Q: The target is the ring-hydroxylating dioxygenase subunit beta.

Target sequence: MVSDPLLRQISDFIHHEARLCDESRYAEWEALWTEDGHYWVPRSDGLDPEKQVSHINDNRRRIHTRIAQLLTGTRHSQTPPSPMRRVVSGIVVEAIDGNDYVVGSNFILLELAIQSTRDVHVWGGRITHRLRQAGDGWLMAAKKVVLVDGDEPIPNISFLI

Starting minibinder: MKRYSYKELLEEAEYLYEKYPNGEFAKDLQIIISNLQLLGEDFDDQEYLRQIYNYLEYVKEEQ

Modelled complex:
């Protein structure tokens, strides 16, 4: 059973994380991760990551490398970053595992593909966060994003999804 | 200990995609190419590169 104040804390974290993504606040977003962090965007839900290549499958070290590349623009200019706005809804604590809370939610994201077509691209799907209590706050031990069209030809994800 | 080359893996993935652009693995190859390009040639996570190597060997065996 999750108390209302605890659910509020979890919800506040999830909305904060989403805002950092929308605003491409890369350094602040990276600071949310635990040392055992896992950022995962599979092609479809339930697939074994050892048997299918994922769009994103980063341990903490690869998370750092990805953020460093987004910040510098050395190989992939992201300046200016795509304007983005997302709605996150349906926040539900699905499991508790010691100090970790497994939290499901849904999202819809509008992205202006400013570096390519300049069309508005719609992204959407289900997010699973593994949030870890740390003192008076929270850290992100995992973020899994299952896109509605993840197993289709989709654009490269050169932003925080 | 075997050291895996970013450049060799990227070239191999690009070669396989060019050879089989409509094959069963074309989407996975595009993902590999895109991720390697994003992470850049200074990327030296040998565990990740080894996983890419093993997957590309699997793709070659299935063709």
């Amino acid at each position: 059973m999750v108390s209302d104040p605890l659910l509020r804390q979890i919800s506040d974290f999830i909305h904060h994380e989403a805002r950092l993504c929308d605003e491409s606040r890369y350094a602040e977003w990276e600071a949310l991760w635990t040392e055992d962090g896992h950022y995962w965007v599979p092609r479809s839900d339930g697939l074994d990551p050892e048997k299918q290549v994922s769009h994103i499958n980063d341990n903490r070290r690869r998370i750092h490398t990805r953020i460093a590349q987004l910040l510098t623009g050395t190989r992939h200019s992201q300046t200016p970053p795509s304007p983005m706005r997302r709605v996150v809804s349906g926040i539900v604590v699905e499991a508790i595992d010691g100090n970790d809370y497994v939290v499901g939610s849904n999202f819809i994201l509008l992205e202006l593909a400013i570096q390519s077509t300049r069309d508005v691209h719609v992204w959407g799907g289900r997010i699973t966060h593994r949030l870890r209590q740390a003192g008076d706050g929270w850290l992100m031990a995992a973020k899994k994003v299952v896109l509605v069209d993840g197993d289709e030809p989709i654009p490269n994800i050169s932003f925080l999804i | 200990m075997k050291r895996y080359s970013y450049k060799e893996l990227l070239e191999e993935a690009e070669y396989l995609y060019e050879k089989y652009p409509n094959g069963e693995f074309a989407k996975d190859l595009q993902i590999i190419i895109s991720n390697l390009q994003l992470l850049g040639e200074d990327f030296d996570d040998q565990e990740y590169l080894r996983q890419i190597y093993n997957y590309l060997e699997y793709v070659k065996e299935e063709q």

A: All structures and binding effects discussed here are predicted by computation, not measured.

Q: What happens with p.Gln37Leu and p.Leu39Glu in the binder's second helix?

A: Gln37 grazes target Arg75 and His76. Leu39 rests against target Thr65 and Arg66, its backbone hydrogen-bonding to Gln69. The mutant ranks about the same, so the parent sequence, meaning the best design so far, stays. Leu37 finds no lasting contact, while Glu39 keeps the backbone bond and forms a salt bridge with target Arg62, perhaps offsetting the lost packing.

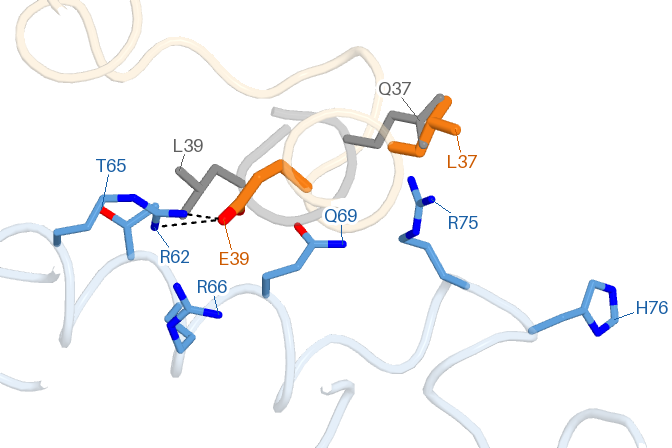
Binder p.Leu39Glu and p.Gln37Leu near target Arg62, Gln69 and Arg75, with old side chains gray, new ones orange and target residues blue. Only one of the repeated predictions is pictured each time, with dashes for its possible hydrogen bonds; the text goes by what most predictions agree on, which may be fewer bonds.

Q: How about p.Lys27Val with p.Asn35Gln, in the same helix?

A: Lys27 lies against target Arg43, and Asn35 hydrogen-bonds to the backbone of target His55. The ranking hardly moves, and neither substitution is kept. Val27 touches target Arg43 and Pro153; Gln35 retains the backbone bond and adds one to target Arg66. The longer amide seems to do much the same job.

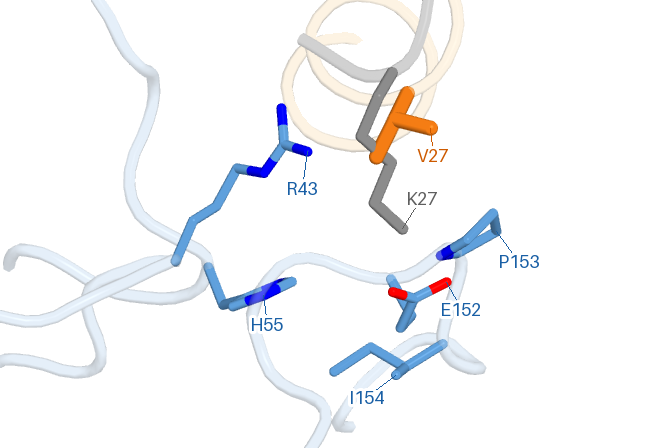
Binder p.Lys27Val beside target Arg43 and Pro153.

Q: And p.Asn35Glu with p.Asp45Asn?

A: Asn35 has that bond to target His55, while Asp45, in the binder's loop, pairs with target Arg62. This mutant ranks worse and cannot be placed reliably. Glutamate lacks the amide's hydrogen-bond donor and asparagine lacks aspartate's charge, so either could be responsible.

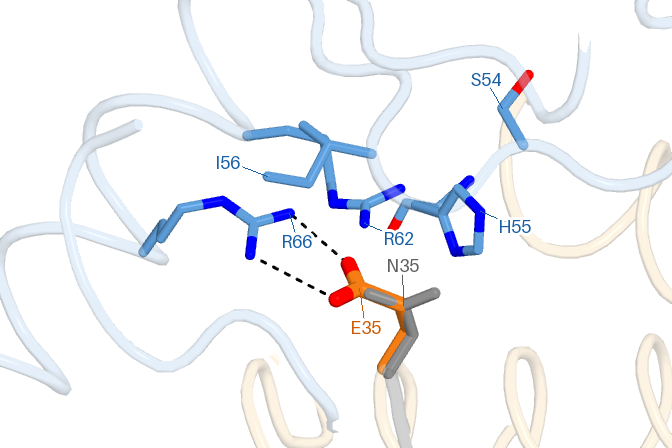
Binder p.Asn35Glu near target His55, Arg62 and Arg66.

Q: What do p.Ile31Arg and p.Asp45Glu do?

A: Ile31, in helix 2, nestles against target Arg43, Val53 and His55; Asp45 bridges to target Arg62. The result is about level, leaving the parent sequence in place. The pose shifts, and Arg31 hydrogen-bonds to target His55 and the backbone of Val53 and Ser54, though repulsion from nearby Arg43 may cancel the benefit. Glu45 preserves the salt bridge and bonds to target Asn59.

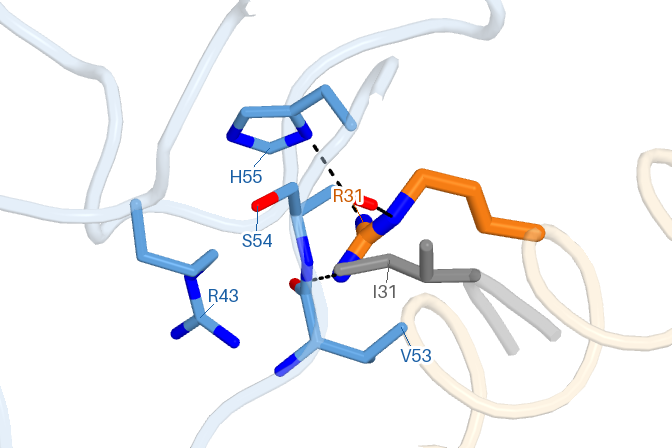
Binder p.Ile31Arg among target Arg43, Val53, Ser54 and His55.

Q: What about p.Asp28His with p.Leu39Ser?

A: Asp28, in helix 2, forms a salt bridge with target Arg43 and touches Val53; Leu39 covers target Thr65 and Arg66. The modelled interface deteriorates sharply, with no dependable pose. Removing a charge pair and a bulky hydrophobic group together plausibly loosens the helix at separate points.

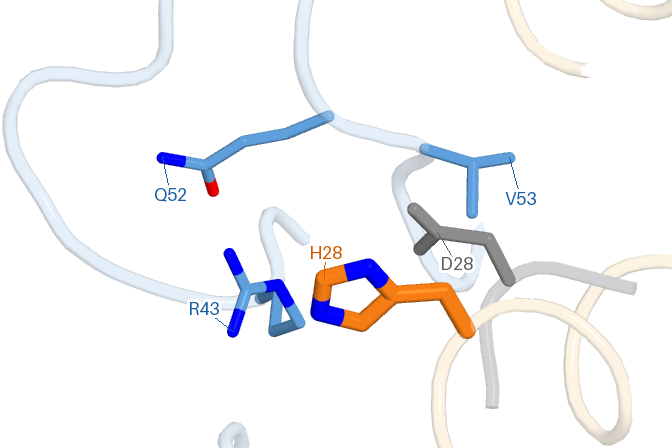
Binder p.Asp28His near target Arg43, Gln52 and Val53.

Q: How do p.Leu38Gln and p.Leu39Met fare?

A: Both helix 2 leucines lean on target Arg66, with Leu39 also contacting target Thr65 and Gln69. The mutant ranks better and becomes the parent sequence. Gln38 hydrogen-bonds to target Arg66, while Met39 keeps the packing without the backbone bond; binder Phe43 leaves target Thr65. An amide beside a flexible hydrophobe may suit arginine's polar tip and aliphatic stem, though the contributions cannot be separated.

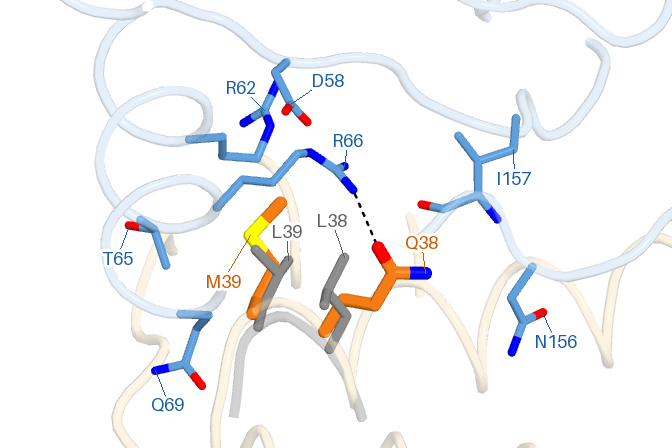
Binder p.Leu38Gln and p.Leu39Met beside target Thr65, Arg66 and Gln69.

Q: What comes of p.Tyr15Glu and p.Glu62Gln?

A: These binder residues, in helices 1 and 3, have no consistent contact with the target. The ranking is essentially unchanged, and both substitutions are dropped. The replacements make no lasting contact either, which probably explains it.

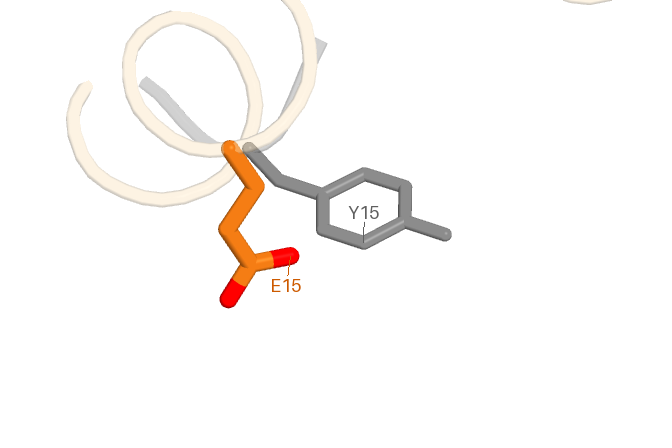
Binder p.Tyr15Glu, with no target residue near enough to draw.

Q: And p.Ile32Val with p.Tyr48Asp?

A: Ile32, in helix 2, touches target Val53, and Tyr48, in helix 3, lies against target Arg62. The modelled interface deteriorates. Val32 keeps its contact and Asp48 forms salt bridges with target Arg61 and Arg62, but binder Gln38 loses its bond to target Arg66, and binder Met39 leaves target Thr65. New charge pairs may not repay smaller side chains and disturbed contacts elsewhere.

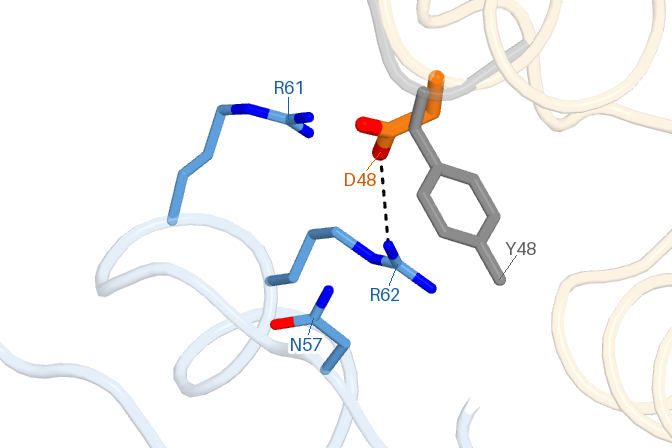
Binder p.Tyr48Asp near target Asn57, Arg61 and Arg62.

Q: What follows from p.Met39Gln and p.Asp45Ser?

A: Met39 sits against target Thr65 and Arg66, and Asp45 pairs with target Arg62. This mutant ranks far worse, and its placement is uncertain. Giving up hydrophobic character and a negative charge along the same target helix is a plausible cause.

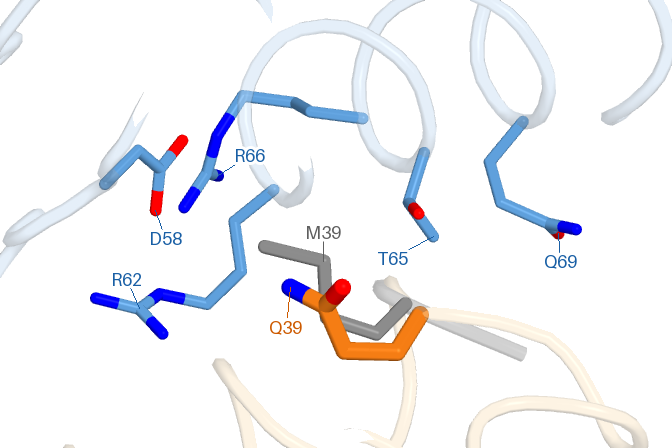
Binder p.Met39Gln, laid onto the parent's pose, near target Thr65 and Arg66.

Q: How about p.Ile31Tyr with p.Tyr55Ile?

A: Ile31 contacts target Arg43, Val53 and His55, while Tyr55, in helix 3, also meets target Val53. There is little change in rank, so the parent sequence stands. Tyr31 keeps those partners and bonds to the backbone of target Glu152; Ile55 touches target Gln52 and Val53. Both sites appear to tolerate other sizeable side chains.

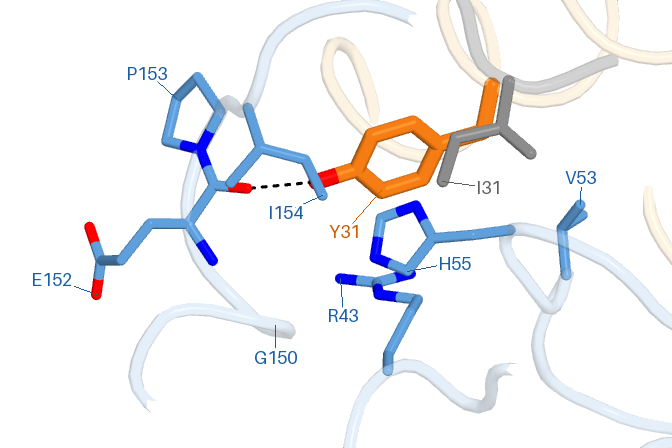
Binder p.Ile31Tyr among target Arg43, Val53, His55 and Glu152.

Q: What happens with p.Tyr6Gln, p.Ser34Asn and p.Met39Phe?

A: Tyr6, in helix 1, has no regular target partner. Ser34, in helix 2, hydrogen-bonds to target Asn156, and Met39 covers target Thr65 and Arg66. The modelled interface improves, and all three carry forward. Asn34 rests against target Asn156, and Phe39's backbone bonds to target Gln69. Binder Lys27, Gln38 and Glu47 gain contacts with target Asp151, Ser158 and Arg61, respectively, while binder Gln38 and Asp45 lose their bonds to target Arg66 and Arg62. These exchanges single out no clear cause.

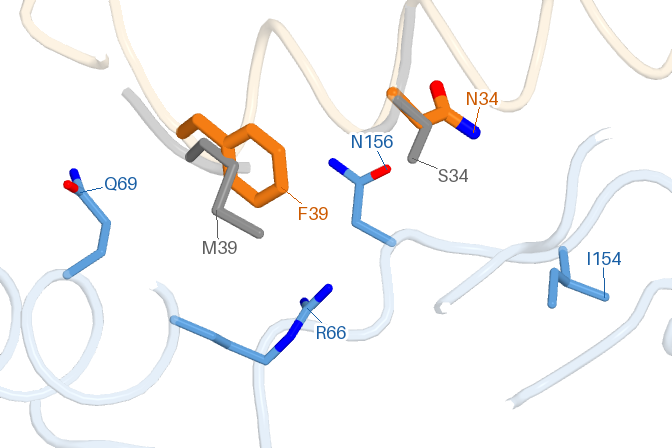
Binder p.Met39Phe and p.Ser34Asn near target Gln69 and Asn156, with the old binder laid onto the new pose.

Q: And p.Asp28Pro with p.Asn34Asp?

A: Asp28 bridges to target Arg43 and contacts Gln52 and Val53; Asn34 touches target Asn156. The mutant roughly ties and is set aside. Pro28 retains only target Val53, and Asp34 still meets target Asn156. Proline removes the charge and can strain a helix, but new hydrogen bonds to target Arg66, Arg75 and Gln78 may compensate.

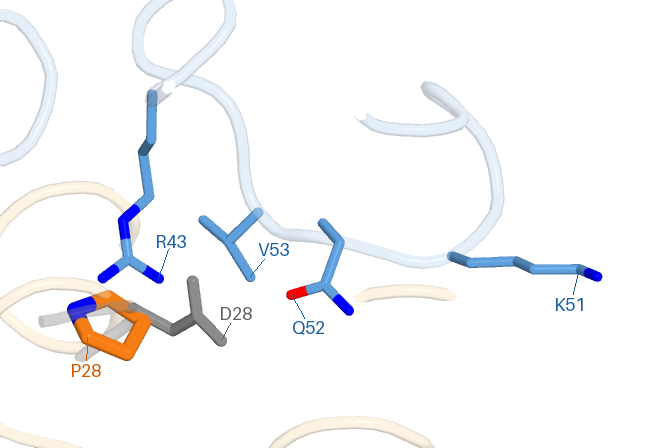
Binder p.Asp28Pro beside target Arg43, Gln52 and Val53.

Q: What do p.Glu47Ser and p.Tyr48Phe do in helix 3?

A: Glu47 forms a salt bridge with target Arg61, whereas Tyr48 now only brushes target Arg62. The pair ranks far worse, giving no trustworthy pose. Losing the acid may be costly, although the missing tyrosine hydroxyl could also matter.

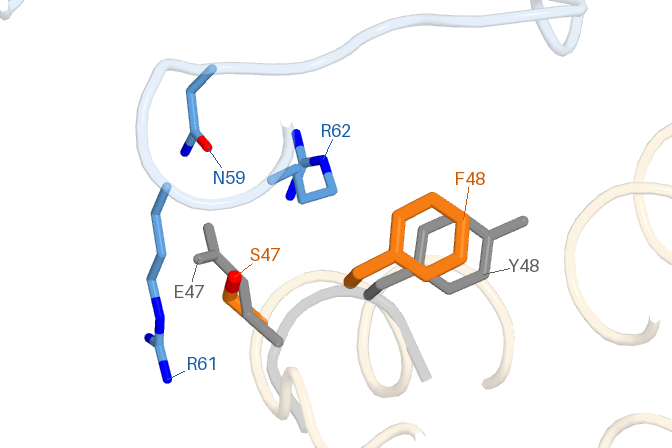
Binder p.Glu47Ser and p.Tyr48Phe near target Asn59, Arg61 and Arg62.

Q: What about p.Glu47Arg with p.Tyr55Phe?

A: Glu47 pairs with target Arg61, and Tyr55 leans on target Val53. The modelled interface deteriorates greatly. Phe55 preserves the packing, but Arg47 has no stable partner, and contacts along binder helix 2 rearrange. Reversing the charge near target Arg61 is a likely problem, though this pair does not isolate it.

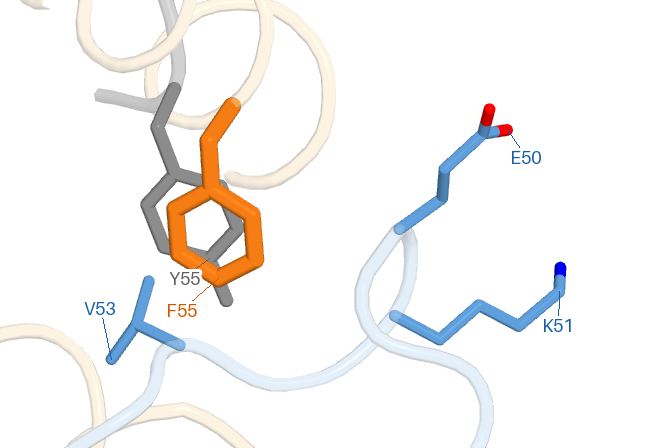
Binder p.Tyr55Phe near target Glu50, Lys51 and Val53.

Q: How do p.Asp28Glu and p.Ile31Met fare?

A: Both original residues contact target Arg43 and Val53, with Ile31 also reaching target His55. The ranking holds about steady, and the parent sequence is retained. Glu28 keeps the salt bridge; Met31 keeps the packing and adds target Ser54. Similar chemistry probably yields a similar result, despite some exchanged contacts elsewhere.

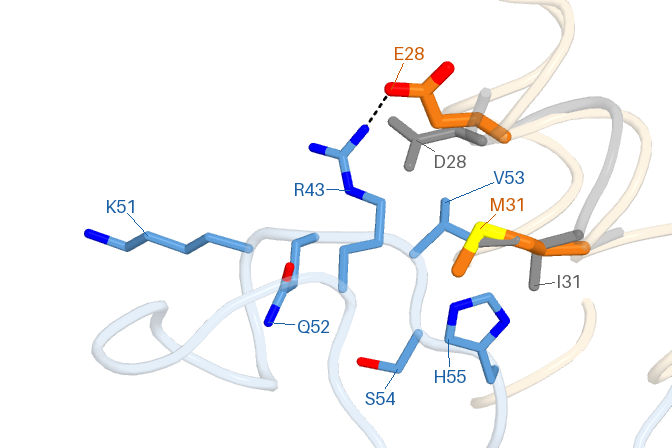
Binder p.Ile31Met and p.Asp28Glu beside target Arg43, Val53, Ser54 and His55.

Q: And p.Lys27Gly with p.Gln51Lys?

A: Lys27 bridges to target Asp151 but also lies against the positively charged Arg43. Gln51, in helix 3, has no persistent contact. This mutant ranks better, making it the new parent sequence. Gly27 scarcely reaches target Arg43, and Lys51 forms a salt bridge with target Glu50. Relieved repulsion and the new charge pair may both help, as may added hydrogen bonds from helix 2 to target Arg66, Arg75 and Gln78.

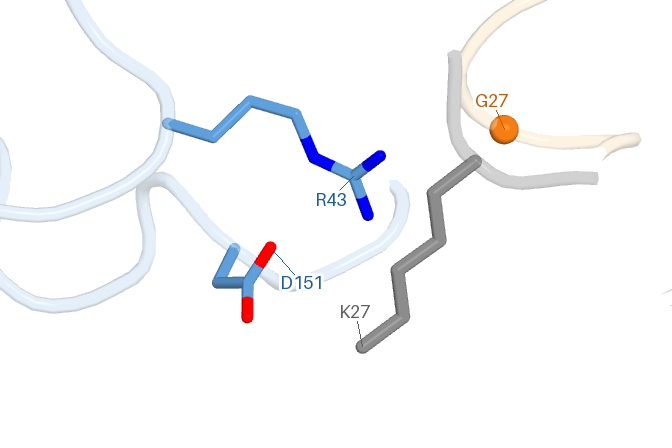
Binder p.Lys27Gly near target Arg43 and Asp151.

Q: What comes of p.Gly27Ser, p.Ile31Val and p.Asp45Gly?

A: Gly27 skims target Arg43, Ile31 fits against target Arg43, Val53 and His55, and Asp45 again pairs with target Arg62. The modelled interface deteriorates severely, and no convincing arrangement emerges. Loss of the loop's acid is a recurring suspect, but reduced bulk at binder position 31 could contribute.

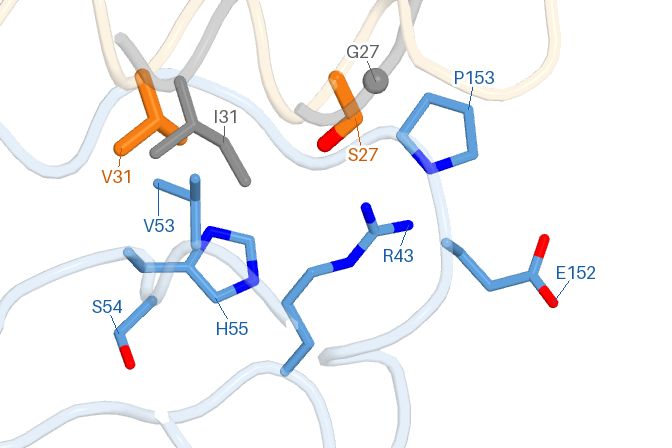
Binder p.Ile31Val and p.Gly27Ser near target Arg43, Val53 and His55.

Q: How about p.Gln38Leu with p.Asp45Asn?

A: Gln38 hydrogen-bonds to target Gln78, and Asp45 bridges to target Arg62. The mutant ranks far worse, with its pose unresolved. Leucine was accommodated at binder position 38 in the starting design, so suspicion falls more on the lost charge, without proof.

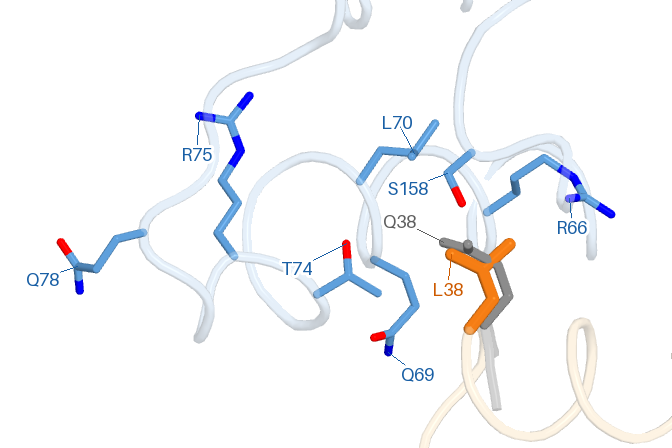
Binder p.Gln38Leu near target Arg66, Gln78 and Ser158.

Q: What happens with p.Phe39Tyr and p.Glu62Gln?

A: Phe39 now lies against target Arg62, Thr65 and Arg66, while binder Glu62 has no regular partner. The modelled interface improves, and both substitutions are kept. Tyr39 contacts target Asp58, Arg62 and Thr65 and hydrogen-bonds to that aspartate, while binder Gln38 settles against target Arg66. Binder Gln62 remains unengaged, so the added hydroxyl is the likelier explanation, though it is never tested alone.

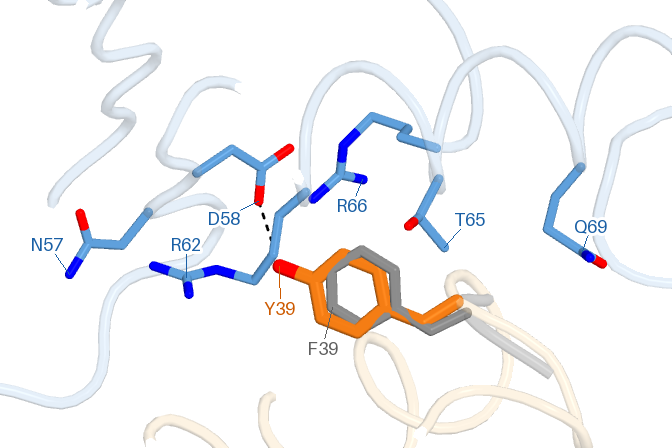
Binder p.Phe39Tyr among target Asp58, Arg62, Thr65 and Arg66.

Q: Which design is best overall?

A: That last mutant, which ranks far better than the start and has a confidently predicted interface. It carries p.Tyr6Gln, p.Lys27Gly, p.Ser34Asn, p.Leu38Gln, p.Leu39Tyr, p.Gln51Lys and p.Glu62Gln.

Final sequence: MKRYSQKELLEEAEYLYEKYPNGEFAGDLQIIINNLQQYGEDFDDQEYLRKIYNYLEYVKEQQ

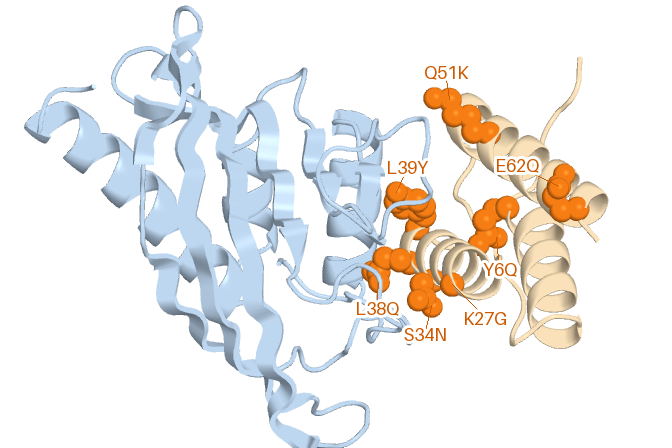
The whole final complex, with the target pale blue, the binder pale orange and side chains that differ from the start as orange spheres.

Q: What does this target want from a binder?

A: The predictions favor acids facing the target's Arg61 and Arg62. Binder position 45 accepts aspartate or glutamate, and position 47 appears to prefer its glutamate, although that is not among the final contacts. Every mutant removing either acid ranks worse, always alongside other substitutions. Positive charge fits at binder position 51, opposite target Glu50.

They also favor packing around target Val53 from binder positions 31, 32 and 55, with considerable freedom at 31, and binder aromatics Phe43 and Tyr48 against target Arg62. Along helix 2, the best design places amides at 34, 35 and 38, meeting target Asn156, the His55 backbone and Arg66. Binder position 39 does best with a large side chain, particularly tyrosine, which both packs and bonds to target Asp58. Binder Asp28 pairs with target Arg43 but can be replaced in some settings.

The predictions argue against stripping the acids at binder positions 45 and 47 and, more tentatively, against shrinking the packing residues or placing positive charge beside target Arg43 or Arg61. An extra salt bridge is no guarantee of a better predicted interface when neighboring contacts are lost.